The target is a YdhG-like domain-containing protein from Shimia.

Target sequence: MPPKYPSDIETTIAGWPEAAKTCFHALRKVIFQTAASNSAVGTLEEVLKWGEPSFLTSQTRSGTTLRISWKPKTPDEIGVFVICRTDMLKQVRALYPEAFRYEGTRAAYLPLSHPIPEEAVAYLAMRAQTYHLETR

Starting nanobody, numbered sequentially along the chain: EVQLAESGGGLVEPGGSLRLSCAASGRGFTIVFSGWGRQAPGKQRELVATITNLGLAFYVDSVKGRFTISRDNAKNTVYLQMNSLKPEDTAVYYCNALYKDSDGRYHDSWGQGTQVTVSS

Folding the sequences together gives this model.
Amino acid sequence: MPPKYPSDIETTIAGWPEAAKTCFHALRKVIFQTAASNSAVGTLEEVLKWGEPSFLTSQTRSGTTLRISWKPKTPDEIGVFVICRTDMLKQVRALYPEAFRYEGTRAAYLPLSHPIPEEAVAYLAMRAQTYHLETR
Amino acid sequence: EVQLAESGGGLVEPGGSLRLSCAASGRGFTIVFSGWGRQAPGKQRELVATITNLGLAFYVDSVKGRFTISRDNAKNTVYLQMNSLKPEDTAVYYCNALYKDSDGRYHDSWGQGTQVTVSS
Repeated sequence: MPPKYPSDIETTIAGWPEAAKTCFHALRKVIFQTAASNSAVGTLEEVLKWGEPSFLTSQTRSGTTLRISWKPKTPDEIGVFVICRTDMLKQVRALYPEAFRYEGTRAAYLPLSHPIPEEAVAYLAMRAQTYHLETR
Repeated sequence: EVQLAESGGGLVEPGGSLRLSCAASGRGFTIVFSGWGRQAPGKQRELVATITNLGLAFYVDSVKGRFTISRDNAKNTVYLQMNSLKPEDTAVYYCNALYKDSDGRYHDSWGQGTQVTVSS
């Protein structure tokens, strides 16, 4: 069971469309389940980074930050963003070339109209959560 | 120092099955995740399957529903059950592991490879 999210996360997403909130909750569930599948990752920290819901491996420092954002200018999509590595999404795209609309090296977008691709989201989460383990 | 030893490769007819094994041996290590890659002649190595140390598995599309990765943590062994084999599965299969050594350092290591040939 994923933990209850902090009140500042709740306030931030309250202004999103219901479809975006539904996708956020689904993404969040998979991100926590993925962390639980790997003992090297530990408990995730949920915070706002740049005003957007973010997931950090603060306890273990095993990975890099995942960030989720919905924006009015792309109202039919929700974005999952990686911060620190230019080739991470290339690796995700190699396994899941059609799961996301990839933009540059840092953004993976999903349509709000479809169920999230849970397997691909889990893989993206795993790569982010173990990022510093893989590069050392 | 961790050694990865693959076994179980061979020649099989299309539609057949093989089970690959990869045993990790050494002192004072902890596996973070394991996987299998494969390399066909003249091509780059591609990831086939990956599994976290608590059992979450991922597969490349071309093998989904046909291949199953699993692990035995007590033996530090990872398996790849390959069913419904096709000629395009012909490749050298390499075991992969990300592991933490006794000094707390992480290593991404690959085995020597085992040949799988699916001949029509």

All structures here are predictions, and every verdict on binding is computed from them rather than measured.

## Design 1: L56->Q and Y59->W

Both swaps fall in the binder's CDR2, where L56 rests against target T34 and S37, and Y59 only grazes target L95, Y96 and E119. The design ranks far worse than the starting nanobody, which remains the incumbent. No reliable binding pose emerges. Polar glutamine may replace leucine's packing poorly, or tryptophan may be too bulky, but the two effects cannot be separated.

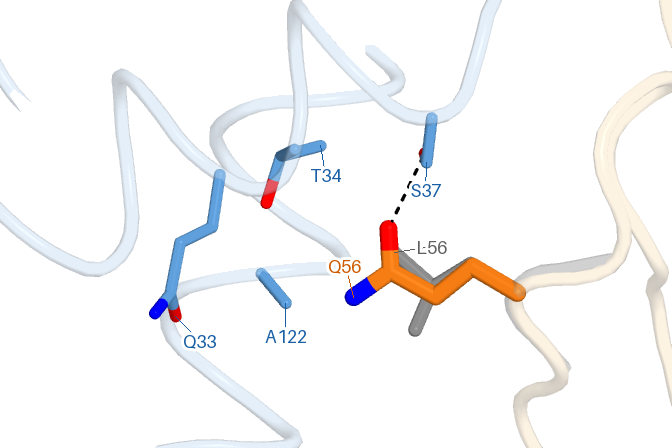
L56->Q beside target Q33, T34, S37 and A122, with the old side chain gray, the new one orange and target residues blue. Dashes in these pictures mark polar contacts in a single prediction; the discussion ignores those that don't recur across predictions.

## Design 2: Y59->R and Y106->K

Two binder tyrosines become positively charged: Y59 at the fringe of the interface, and Y106 in CDR3, which lies against target L133. The pair is predicted to be severely damaging, leaving the binder without a clear placement. Losing an aromatic face beside the target's leucine is a plausible cause, though either new charge could contribute.

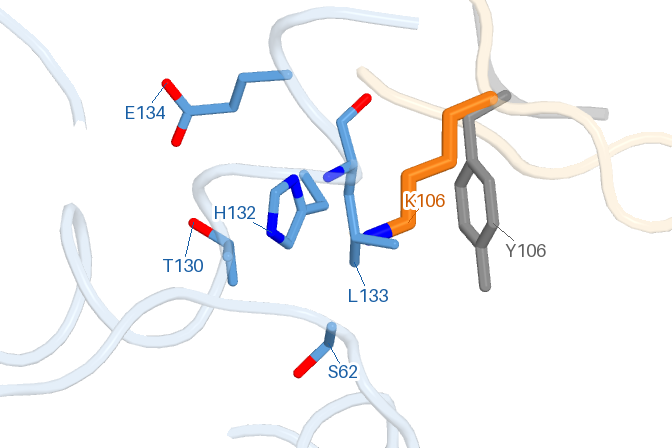
Y106->K, laid onto the earlier design's pose, near target T130, H132, L133 and E134.

## Design 3: F33->Y and N53->D

Binder F33 in CDR1 touches target E134, while N53 in CDR2 hydrogen-bonds to the backbone and side chain of target S39. This design ranks better and becomes the incumbent. Y33 keeps the contact with target E134, adds a hydrogen bond to it and reaches target M126, while D53 preserves the bonding to target S39. The new hydroxyl is an attractive explanation, since it adds a donor without sacrificing the ring, but neither swap is tested alone.

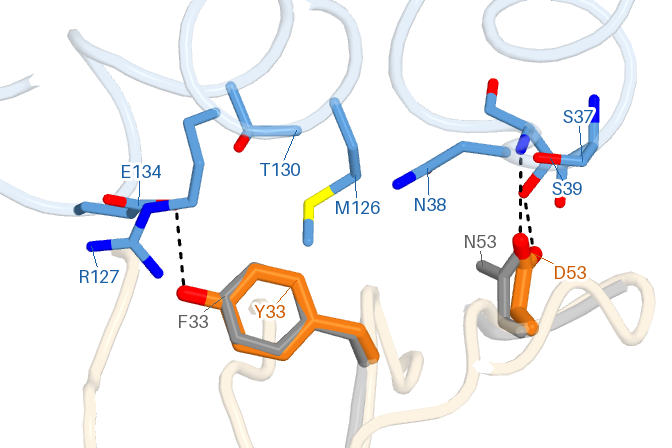
F33->Y and N53->D among target residues including S39, M126 and E134.

## Design 4: T52->F and L98->V

In CDR2, binder T52 hydrogen-bonds to the backbone of target S37 and touches target N38. In CDR3, L98 meets target L133. With both replaced, the design ranks far worse, and its pose is uncertain. Phenylalanine cannot supply threonine's hydrogen bond and needs much more room, while valine has less reach than leucine, so either could be responsible.

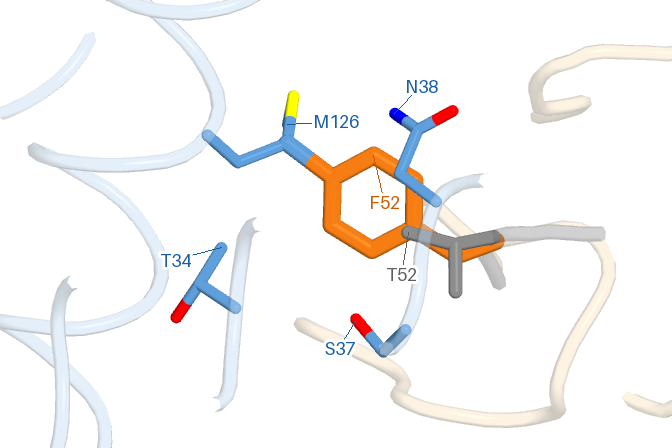
T52->F beside target T34, S37, N38 and M126.

## Design 5: Y59->I

A single swap replaces binder Y59, which brushes target L95, Y96 and E119. The result ranks worse than the incumbent. I59 makes a backbone hydrogen bond to target E119, so a gained bond is no guarantee of improvement. The contacts do not explain the loss, though tyrosine may help support the binder's local structure.

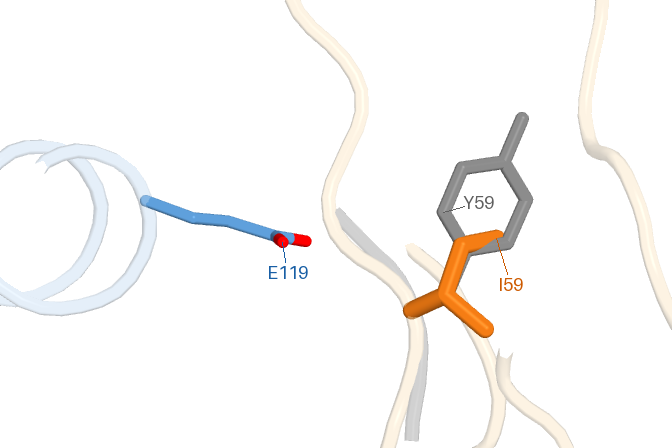
Y59->I next to target E119.

## Design 6: L56->I and Y106->F

Binder L56, against target T34 and S37, becomes its isomer, and Y106, against target L133, loses its hydroxyl. Together the swaps are predicted to be very damaging, and no dependable complex is modelled. Isoleucine branches nearer the backbone and may fit the target helix poorly, or tyrosine's hydroxyl may matter in a way its contacts do not reveal.

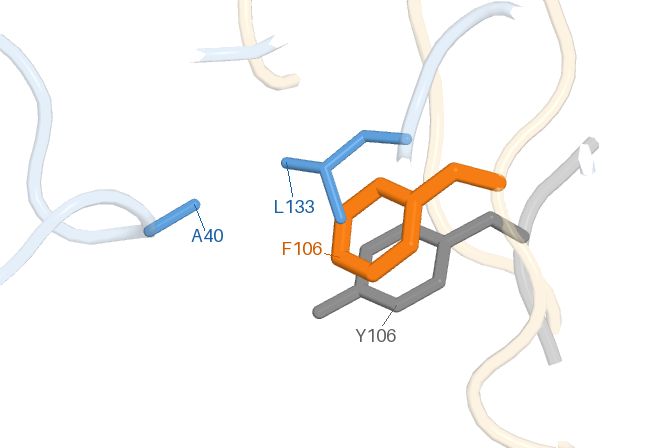
Y106->F with target A40 and L133.

## Design 7: V32->I and L98->V

Binder V32 in CDR1 sits against target A40, and L98 against target L133. Lengthening the first and shortening the second gives a design that ranks worse. Both new residues keep those partners, but binder Y33 trades its contact with target M126 for one with target T130. That suggests a less favorable seating, which either swap could cause.

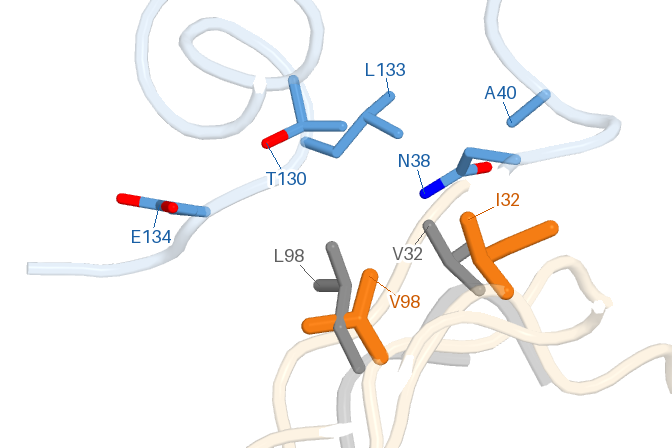
V32->I and L98->V near target A40, T130, L133 and E134.

## Design 8: L98->I

Here binder L98 changes alone, offering target L133 a side chain of equal size but different shape. It ranks far worse. I98 still touches target L133, so no lost partner explains the drop. Isoleucine and valine both branch at the beta carbon, next to the backbone, and a poor fit for that shape would also agree with designs 4 and 7.

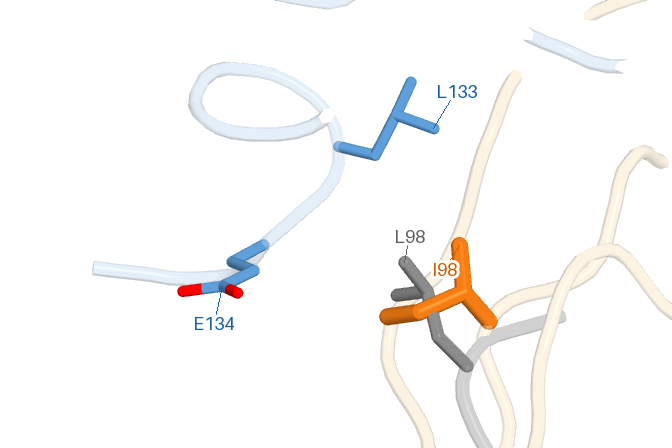
L98->I beside target L133 and E134.

## Design 9: D108->N

Binder D108 lies in CDR3 and has no lasting contact with the target. Changing its acid to an amide is predicted to be advantageous, and N108 joins Y33 and D53 in the incumbent. The asparagine finds no steady partner either, so contacts do not explain the gain. Removing a negative charge might ease longer-range repulsion from target E134 or alter the loop's preferred shape.

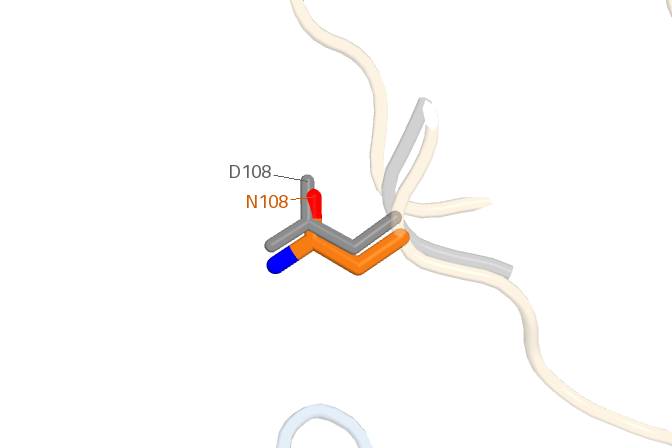
D108->N, with no target residue close enough to be drawn.

## Design 10: T50->S and Y106->D

Binder T50 in CDR2 just reaches target Y123 and M126, while Y106 leans on target L133. This combination ranks far below the new incumbent and yields no convincing pose. Serine removes a methyl group from an already loose contact, and aspartate puts a short, charged group beside a nonpolar one. Both plausibly cost hydrophobic packing.

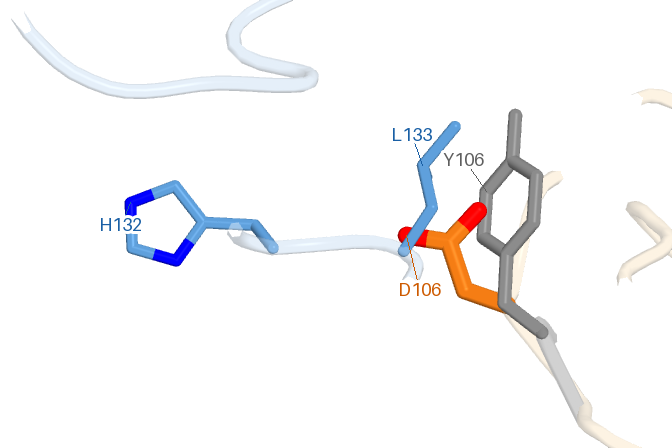
Y106->D near target H132 and L133.

## Design 11: L54->I

Binder L54 in CDR2 nestles against target S37, and their backbones share a hydrogen bond. The swap is predicted to be highly damaging. I54 still touches target S37, but the backbone bond is gone. Beta branching probably shifts the loop out of bonding position, illustrating how a side chain can affect an interaction made by the main chain.

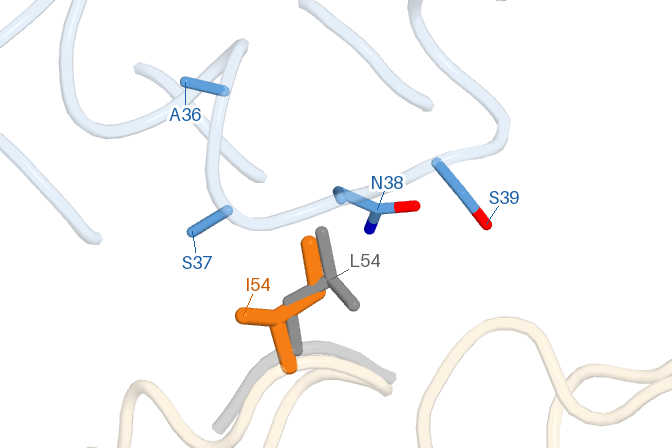
L54->I alongside target A36, S37, N38 and S39.

## Design 12: Y33->R and L98->N

In the incumbent, binder Y33 contacts target M126 and E134, hydrogen-bonding to the latter, and L98 lies against target L133 and E134. The design ranks far worse. The binder adopts a different pose, with both new residues touching target L95 and R33 forming a salt bridge to target E119. Losing the ring and the leucine together likely undermines the original arrangement, and the new ion pair does not appear to compensate.

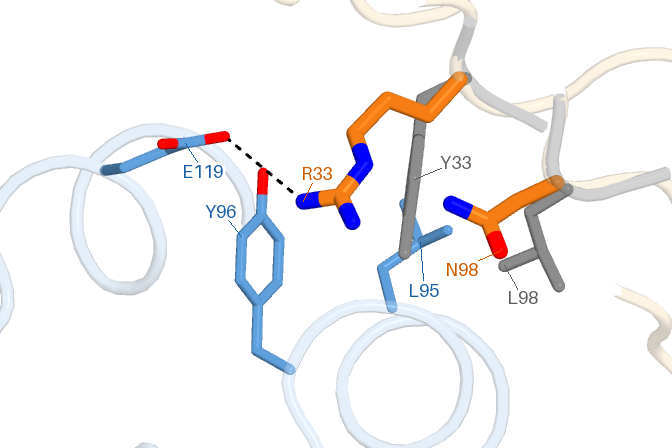
Y33->R and L98->N near target L95, Y96 and E119, with the old binder laid onto the new pose.

## Design 13: Y59->F and Y106->R

Binder Y59, now skimming target L95 and Y96, loses its hydroxyl, while Y106, beside target L133, becomes arginine. The pair ranks far worse, with no trustworthy placement on the target. Every replacement of Y106 so far has ended this way, which suggests that tyrosine suits the site, although each came with a second swap.

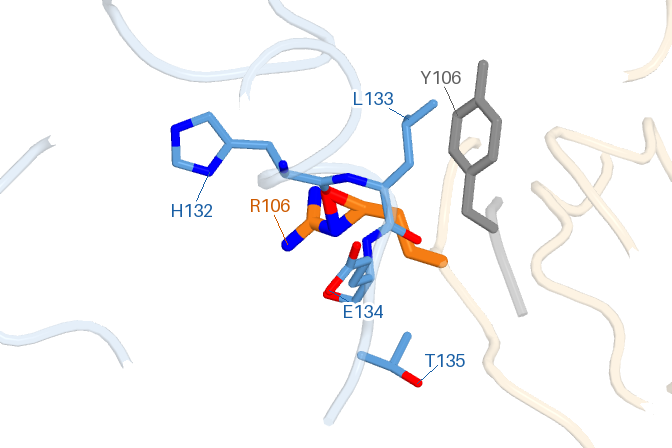
Y106->R beside target H132, L133, E134 and T135.

## Design 14: T30->S and T50->I

Binder T30 in CDR1 has no steady target partner, and T50 makes only glancing contact with target Y123 and M126. The design ranks better, and both swaps pass into the incumbent. S30 remains unengaged, whereas I50 now packs against target Y123 and M126. A larger nonpolar side chain probably fills the space beside the ring and the methionine, though a contribution from S30 cannot be excluded.

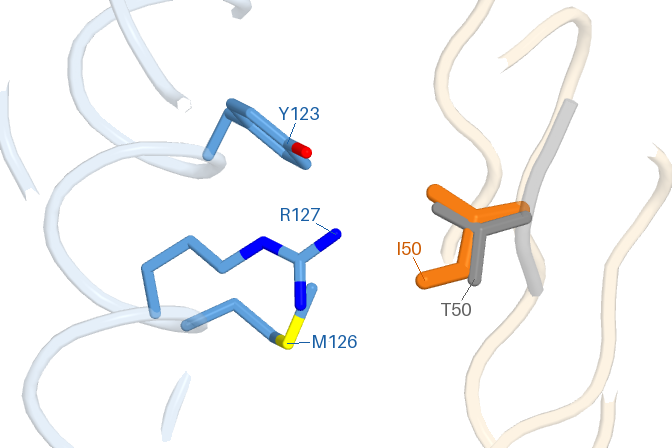
T50->I facing target Y123, M126 and R127.

## Design 15: D53->Y and F58->I

Within CDR2, binder D53 hydrogen-bonds to target S39, and F58 covers target A122, Y123 and M126. Replacing them is predicted to be strongly damaging. Y53 loses those bonds and merely grazes target S37, while I58 no longer reaches target M126.

Elsewhere, binder T52 gains packing against target S37, and Y59 gains backbone hydrogen bonds to target Y96 and E119. However, binder V32 loses target L133, and framework L47 loses target L95. The interface seems to resettle without making up for the missing bonds and aromatic surface.

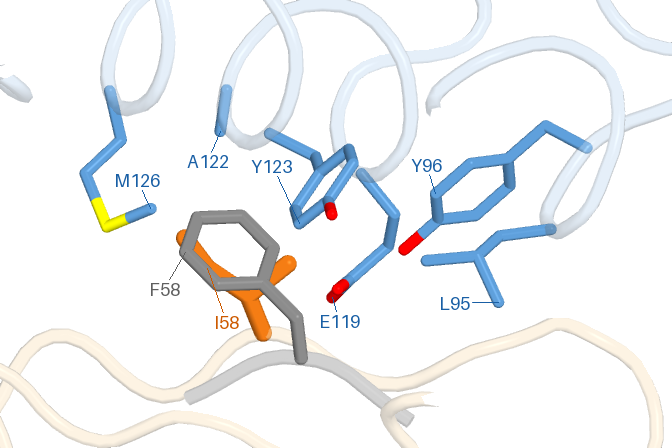
F58->I among target residues including A122, Y123 and M126.

## Design 16: G55->P and L98->I

Binder G55 in CDR2 lightly touches target S37, and L98 contacts target L133 and E134. Against the incumbent, this design ranks far worse. P55 has no persistent target contact, I98 only brushes the old partners, and binder V32 loses target L133. New contacts do appear: binder Y33 meets target T130, Y106 meets target A40, and N108 hydrogen-bonds to the backbone of target E134. Proline may constrain the loop unfavorably, but L98->I was very damaging alone in design 8 and could suffice here.

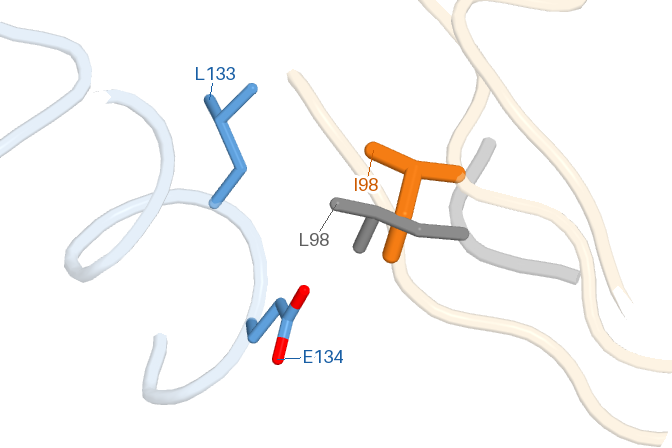
L98->I shown with target L133 and E134.

## What the target wants

The best overall is design 14, which ranks far better than the start and has a confidently predicted interface. It carries T30->S, F33->Y, T50->I, N53->D and D108->N.

Final sequence: EVQLAESGGGLVEPGGSLRLSCAASGRGFSIVYSGWGRQAPGKQRELVAIITDLGLAFYVDSVKGRFTISRDNAKNTVYLQMNSLKPEDTAVYYCNALYKDSDGRYHNSWGQGTQVTVSS

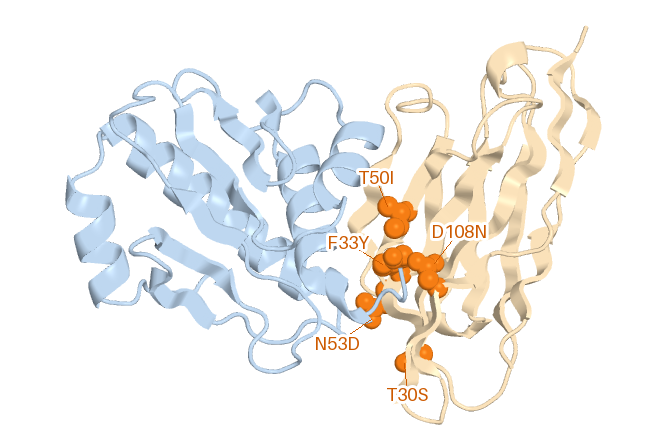
The whole final complex, with the target pale blue, the binder pale orange and the side chains that differ from the start as orange spheres.

The predictions favor nonpolar coverage of the target helix bearing A122, Y123 and M126, supplied by isoleucine at binder position 50 and an aromatic ring at 58. Binder Y33 combines packing against target M126 with hydrogen bonds to target R127 and E134. The binder's framework extends this surface, with L47 and V60 against target L95 and K64 in a salt bridge with target E119, although these positions were never varied.

Along target T34 to S39, the predictions favor a closely fitted CDR2. That means a small hydrogen-bonding threonine at binder position 52, aspartate or asparagine at 53, and leucines at 54 and 56, with the backbone bond from L54 to target S37 intact. Around target L133, they favor the hydrophobic surfaces of binder V32, L98 and Y106. Neutral asparagine is preferred to aspartate at binder position 108.

The clearest things to avoid are isoleucine at binder positions 54 and 98 and, less severely, at 59, each tested alone. Paired swaps also caution against bulky rings at 52 or 53, arginine at 33, and replacing L56, F58 or Y106. For predicted binding to this target, side-chain shape matters even when size and hydrophobicity stay much the same.